# Nanobody variants against ClpS

The target is the ATP-dependent Clp protease adapter protein ClpS, from Pseudomonadota.

Target sequence: MPDEPPVPPVKPPTQPARDGGAGGAVVAERKAQRVKPPSLYQVVLLNDDYTPMEFVVMVLQHYFQRDLETATHIMLKIHHEGRGVCGVYPKDVAATKVELVLAAARRDGHPLQCIMEAA

Starting nanobody, numbered sequentially and not by an antibody scheme: EVQLLESGGGEVQPGGSLRLSCAASGFRIRFAAMSWYRQAPGKQREWVSTISVGGDTEYAESVKGRFTISRDNAKNTLYLQMSSLRAEDTAVYYCAANRGLSRSPLYGEPPYNLYWGQGTLVTVKP

A model of the two together, with the target as the first chain:
Amino acid sequence: MPDEPPVPPVKPPTQPARDGGAGGAVVAERKAQRVKPPSLYQVVLLNDDYTPMEFVVMVLQHYFQRDLETATHIMLKIHHEGRGVCGVYPKDVAATKVELVLAAARRDGHPLQCIMEAA
Amino acid sequence: EVQLLESGGGEVQPGGSLRLSCAASGFRIRFAAMSWYRQAPGKQREWVSTISVGGDTEYAESVKGRFTISRDNAKNTLYLQMSSLRAEDTAVYYCAANRGLSRSPLYGEPPYNLYWGQGTLVTVKP
Repeated sequence: MPDEPPVPPVKPPTQPARDGGAGGAVVAERKAQRVKPPSLYQVVLLNDDYTPMEFVVMVLQHYFQRDLETATHIMLKIHHEGRGVCGVYPKDVAATKVELVLAAARRDGHPLQCIMEAA
Repeated sequence: EVQLLESGGGEVQPGGSLRLSCAASGFRIRFAAMSWYRQAPGKQREWVSTISVGGDTEYAESVKGRFTISRDNAKNTLYLQMSSLRAEDTAVYYCAANRGLSRSPLYGEPPYNLYWGQGTLVTVKP
């Protein structure tokens, strides 16, 4: 078993692909809703150094009803860009999603951060 | 529990081929960046190849055109097909997985989501 290997990332293992699909569509809708106090909110996941990518994909599938392909794309956007939009909802629904995601993350010991923003 | 188990190493003649396998358990490799590294006697461990979550592959210059990284997500197994082997390829080969949502914390931080196998020896004999 190798001990404390010196593992410099000579080349990044991350893909350079841009993952703006689902997030881009939500951003466009968010602009349309800014004339008055917002009725819609986007739920956003933020990256961190400790939460596994697989957990994020499962969260997106279970709590945001994203299929595997879309959930993976959003997870990769979080990985590469630091944040990703999970979906857009009325305020009370968005707040509930945030609470459920944070509770699931804490239950599994992950520091995953989830926030909501006016769309 | 996360485990990575390499196999397929052995002795081979120059110009020969070997296929290394890395069986993963405790996580799904489709949601990790999977890499091969190697360490020759008296040298530091060096990066060989990576396959990303999205399936993109990258190679060290010393192995391009001779080595092919691939994976079978259904079998949860990473592969390294090595061909046109040279004496310089003699090393212990290690499988590695980075499961972290952010980039690898390799510089100055403990490797929280970085996992290593035990290694498999490849010897290219004269």

Every structure and every effect on binding described here was predicted by computation, and none was measured.

## 1. S102→T

The edit S102→T scored about level with the starting design, which remained the parent sequence. In the binder's CDR3 loop, S102 had rested against target D48 and D49, with a backbone hydrogen bond to D48 and a side-chain one to D49. Threonine kept both bonds, although the pose shifted and the packing against D48 went. Its hydroxyl apparently did the same job as serine's, while its extra methyl offered no net benefit.

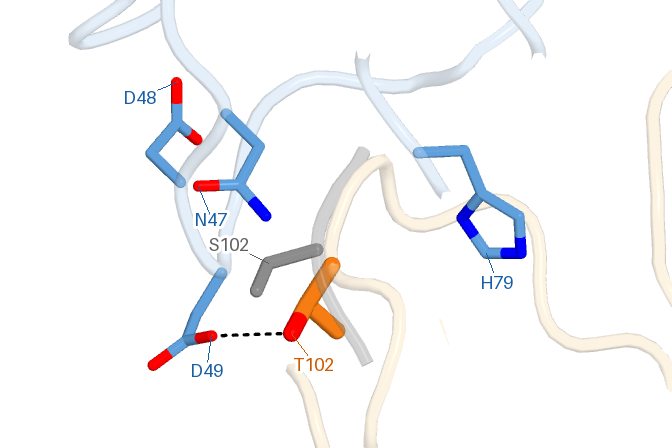
S102→T beside target N47, D48, D49 and H79, with the old side chain gray, the new one orange and target residues blue. Here and below, any dashes link polar atoms that lie close in one sampled model; the text counts only contacts that most of the models share.

## 2. F31→M

With F31→M, the design scored far below the parent sequence. F31, in the binder's CDR1, had lain against E54 and V57 on a target helix, whereas the methionine variant could not be placed reliably on the target. Both side chains are hydrophobic, which suggests that this surface needs something more specific, perhaps the flat, rigid face of a phenyl ring.

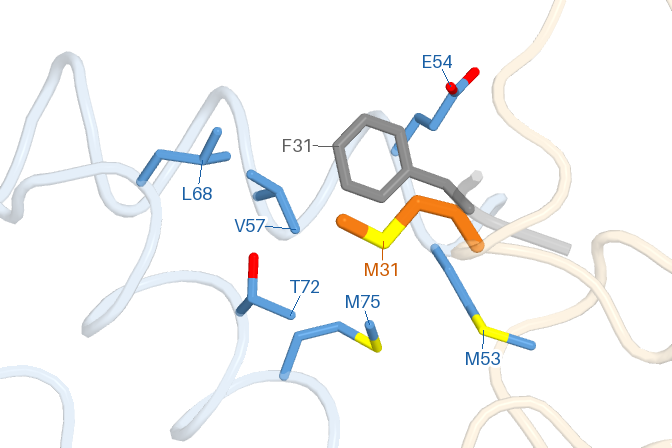
F31→M with target M53, E54, V57, L68, T72 and M75.

## 3. S102→G

S102→G was expected to enhance affinity and was carried forward. Removing the side chain cost the binder its hydrogen bond from this position to target D49 and its packing against D48 and D49. The backbone bond to D48 survived in a shifted pose. The serine contacts were evidently dispensable, and glycine's small size and conformational freedom may have let CDR3 settle better against this target loop.

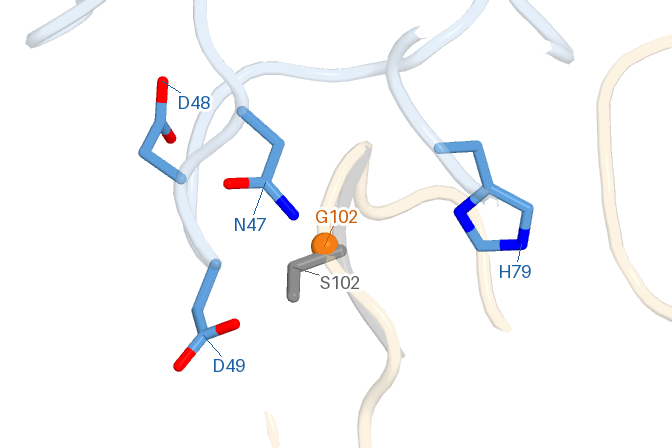
S102→G next to target N47, D48, D49 and H79.

## 4. R99→L

The R99→L variant scored far below the parent sequence, which now contained G102. Binder R99, in CDR3, had formed a main-chain hydrogen bond with target M53, and with leucine no dependable pose emerged. Leucine has the same backbone groups, so that bond alone does not explain the result. Arginine's length or charge may help support the loop's binding shape.

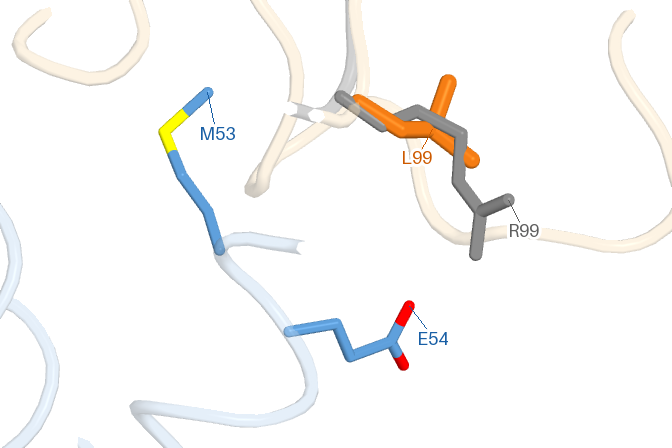
R99→L near target M53 and E54, with the variant laid onto the earlier design's pose.

## 5. S104→P

S104→P scored above the parent sequence and was kept alongside G102. Serine at this CDR3 position had made no lasting contact with the target, but proline packed against the helical target residues H79 and H80. The pose moved, and binder N113 lost its hydrogen bond to the backbone of target Y50. Proline's ring both supplies a compact packing surface and restricts the backbone, and either effect could have outweighed that loss.

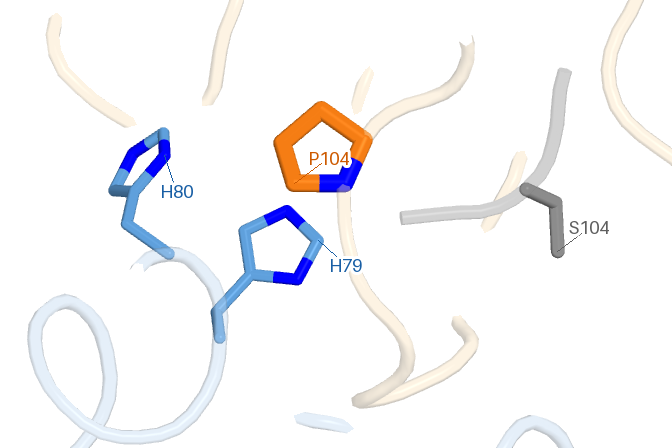
S104→P beside target H79 and H80, with the old binder laid onto the new pose.

## 6. Y112→R

Y112→R was expected to enhance affinity, and it joined G102 and P104 in the parent sequence. Binder Y112, in CDR3, had touched target Y50 in the starting design but had no stable partner by this step. Arginine formed a salt bridge with target D49. A long, positively charged side chain suits this acidic loop, and the new charge pairing is the likeliest source of the gain.

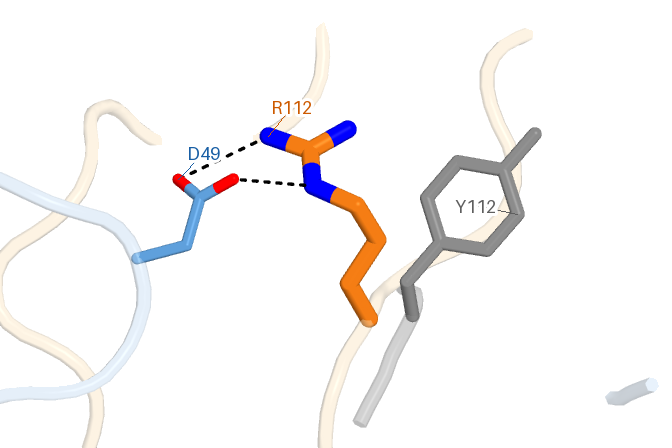
Y112→R and target D49, with the old binder superimposed on the new pose.

## 7. P111→N

After P111→N, the design scored far below the parent sequence. Neither residue at this CDR3 position engaged the target consistently, yet the pose changed. Binder P104 left target H79 and H80, and binder G102 lost a backbone hydrogen bond it had by then acquired to H79. New contacts arose from binder F31, G102 and N113 to target T72, N47 and Y50, respectively, but did not compensate. P111 probably acts indirectly, by holding the loop in shape.

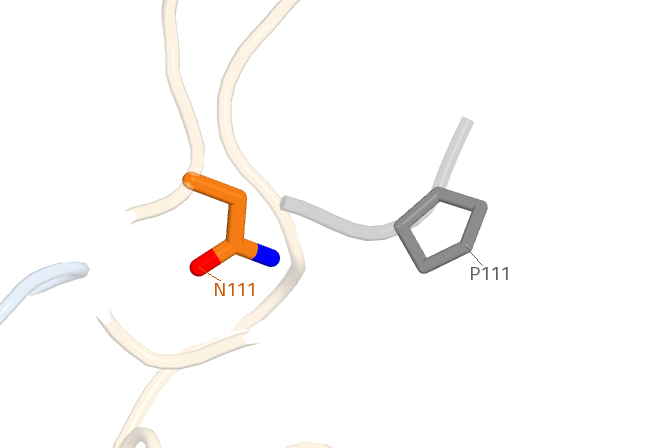
P111→N, with the old binder laid onto the new pose and no target residue close enough to be drawn.

## 8. F31→Y

F31→Y was expected to reduce affinity sharply. Tyrosine preserved the packing against target E54 and V57, reached target M75 and hydrogen-bonded to target T72. Elsewhere, however, binder P104 came away from target H79 and H80, and binder N113 switched its hydrogen bond from the backbone of target D49 to that of Y50. Accommodating the hydroxyl may have disturbed the fit of CDR3, so richer contacts at an edited site need not mean a better interface.

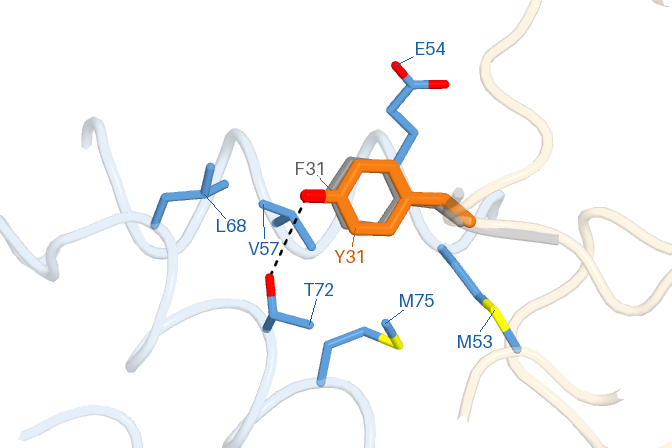
F31→Y among target E54, V57, T72 and M75 and their neighbours.

## 9. R99→T

Threonine in place of R99 scored far below the parent sequence. By this step the binder's arginine also packed against target P52. Threonine retained the main-chain bond to target M53 but lost that packing, and in the altered pose binder G102 and P104 gave up their contacts with the target's H79–H80 region. Together with the leucine result, this suggests that a shorter, branched, uncharged side chain cannot brace the loop as arginine does.

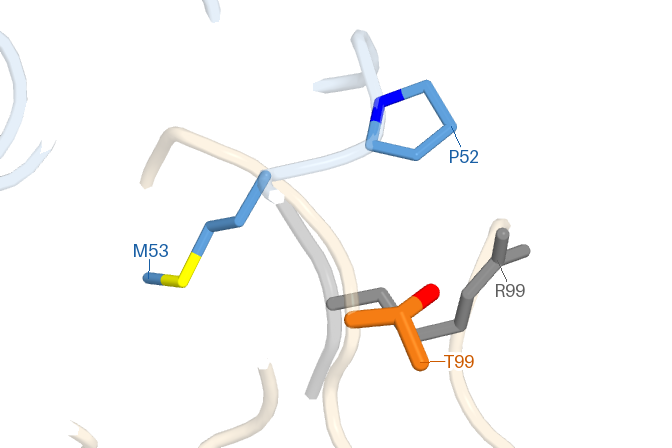
R99→T beside target P52 and M53.

## 10. G100→N

The edit G100→N was expected to reduce affinity greatly. This CDR3 glycine had only grazed target D48, D49, T51, M53 and H79. Asparagine packed against target D49 and Y50, but the binder shifted: its R28 lost a salt bridge with target E54, and its G102 and P104 lost contact with target H79. Glycine's faint contacts may therefore mark a tight space, in which a side chain pushes the binder out of position.

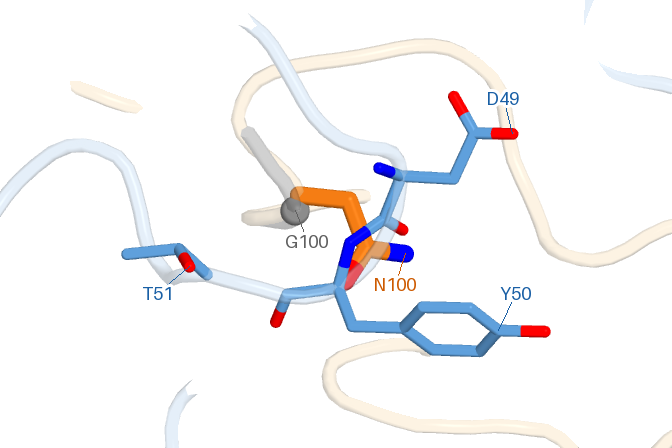
G100→N near target D49, Y50 and T51, with the old binder overlaid on the new pose.

## 11. G102→Y

G102→Y scored far below the parent sequence. Tyrosine kept the backbone bond with target D48 and added packing along target N47, D48 and D49, but glycine's bond to target H79 disappeared. As the pose moved, binder L101 lost target M75 and binder P104 lost target H79 and H80. Serine and threonine had scored alike and glycine above serine, so room for the backbone seems to matter more here than side-chain contact.

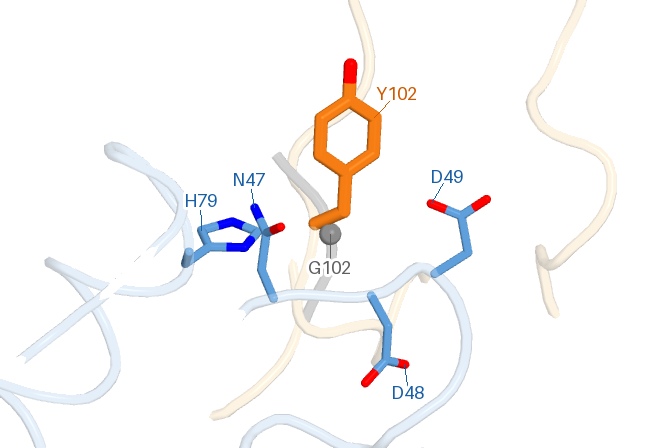
G102→Y with target N47, D48, D49 and H79.

## 12. F31→H

With F31→H, affinity was expected to be much reduced. The phenyl ring had covered target E54 and V57, while the histidine variant yielded no trustworthy arrangement of the complex. Histidine is aromatic but smaller and more polar, probably a poor partner for valine. Taken with methionine and tyrosine, it points to a need for phenylalanine's particular combination of size, flatness and nonpolar character.

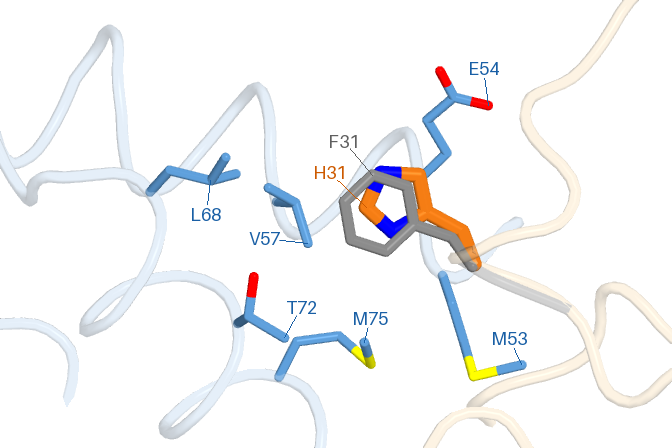
F31→H laid onto the earlier design's pose, with target M53, E54, V57, L68, T72 and M75.

## 13. F27→S

The F27→S variant scored far below the parent sequence. Binder F27, in CDR1, had made only glancing contact with target E54, yet with serine the binder's placement became uncertain. So slight a contact does not account for the drop. A phenylalanine here often packs into the nanobody's own fold, and its loss may have unsettled the loop that presents binder R28 and F31.

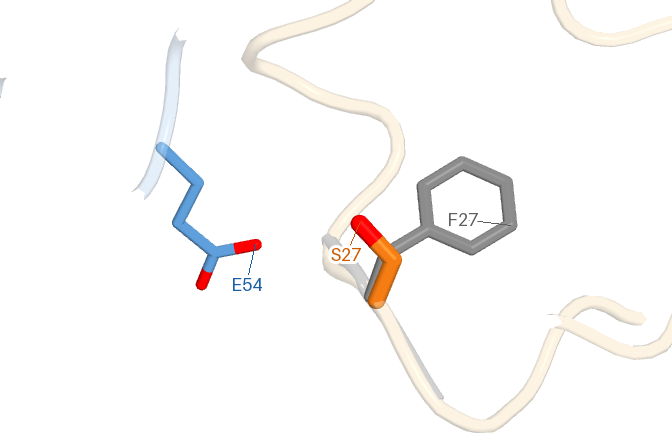
F27→S near target E54, with the variant superimposed on the earlier design's pose.

## 14. L101→I

L101→I scored below the parent sequence, though less severely than the preceding edit. Binder L101, in CDR3, had nestled among target N47, T51, V56, M75 and I78, with backbone hydrogen bonds to T51 and H79. Isoleucine kept all of these and also touched target D48, M53 and H79 in a shifted pose. No lost contact explains the decline. Branching closer to the backbone may simply fit this largely hydrophobic pocket less comfortably.

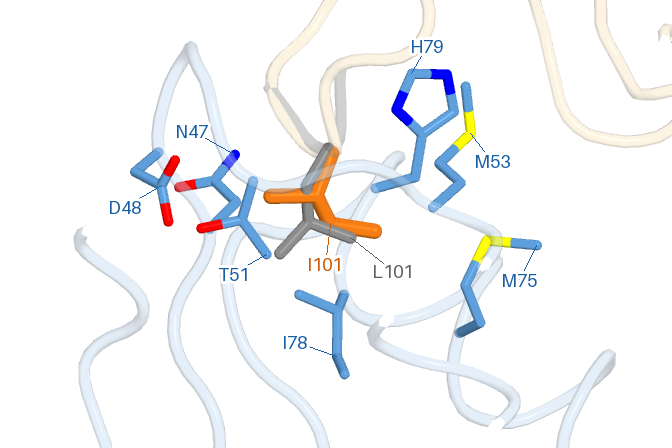
L101→I surrounded by target N47, D48, T51, M53, M75, I78 and H79.

## 15. P104→A

P104→A was expected to reduce affinity by a wide margin. Alanine did not maintain proline's packing against target H79 and H80, and the pose changed. Binder G102 lost its bond to target H79, binder R112 traded its salt bridge with target D49 for packing against target Y50, and the hydrogen bond from binder N113 likewise moved from D49 to Y50. Since serine had also failed to engage the histidines, the proline ring itself appears to matter.

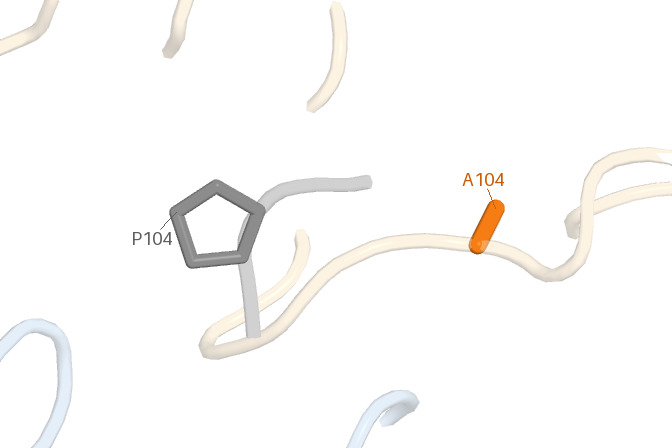
P104→A, with the old binder overlaid on the new pose and no target residue near enough to show.

## 16. P105→V

Valine in place of P105 scored far below the parent sequence. Neither side chain at this binder CDR3 position made a persistent contact with the target, so the contacts leave the result unexplained. One possibility is that the adjacent prolines, P104 and P105, stiffen the loop and lower the cost of ordering it on binding.

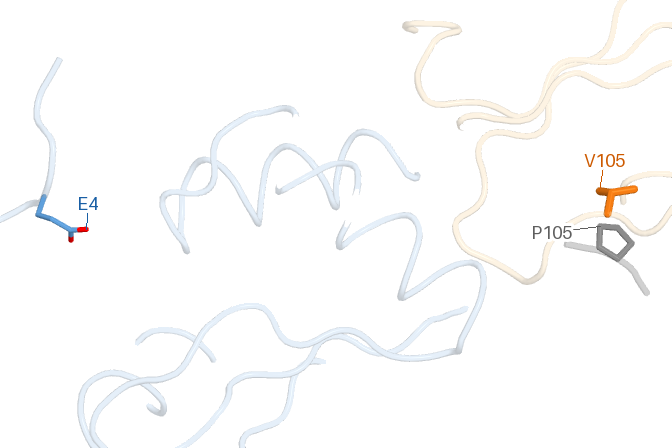
P105→V with target E4.

## 17. L101→W

L101→W was expected to reduce affinity steeply. Leucine had fitted among target V56, M75 and I78 while its backbone bonded to target T51 and H79, but tryptophan gave no credible pose. The indole is probably too bulky for a pocket in which even isoleucine, leucine's isomer, had fared worse.

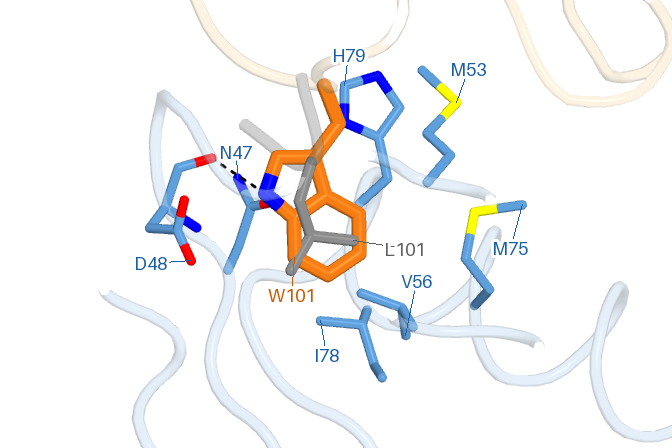
L101→W amid target N47, D48, M53, V56, M75, I78 and H79.

## The final design and what ClpS favors

The best design of the series carried S102→G + S104→P + Y112→R. It scored far above the starting design, and its interface was predicted with moderate confidence.

Final sequence: EVQLLESGGGEVQPGGSLRLSCAASGFRIRFAAMSWYRQAPGKQREWVSTISVGGDTEYAESVKGRFTISRDNAKNTLYLQMSSLRAEDTAVYYCAANRGLGRPPLYGEPPRNLYWGQGTLVTVKP

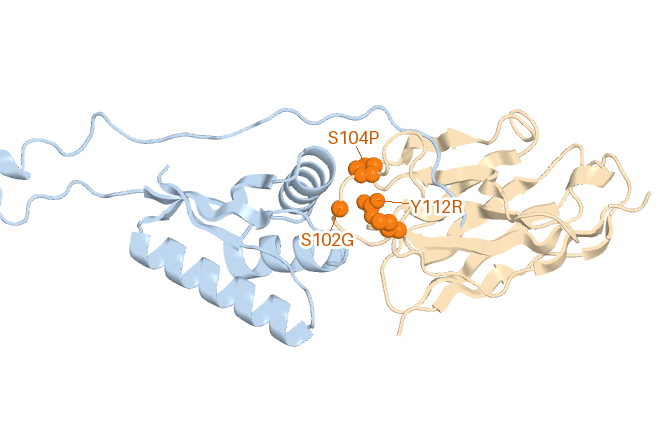
The whole final complex, with the target pale blue, the binder pale orange and the side chains that differ from the start as orange spheres.

The predictions favor a binder that places leucine at position 101 in the pocket lined by target V56, M75 and I78, secured by backbone hydrogen bonds from binder positions 99, 101 and 102 to target M53, T51, D48 and H79. They favor glycine on either side of that leucine, arginine at 99 against target P52, proline at 104 against target H79 and H80, and arginine at 112 to pair with target D49. Outside CDR3, phenylalanine is preferred at 31, against target E54 and V57. Binder R28 on target E54, binder V53 on target M53 and L76, and binder N113 on target D49 and Y50 complete the modelled interface, though none of these was varied.

The predictions argue against enlarging the glycines, changing the shape of L101, shortening R99, or making position 31 more flexible or more polar. They also favor keeping binder F27, P105 and P111, which had little or no target contact but probably shape the loops. A new local contact is best avoided when it draws CDR3 away from target H79 and H80.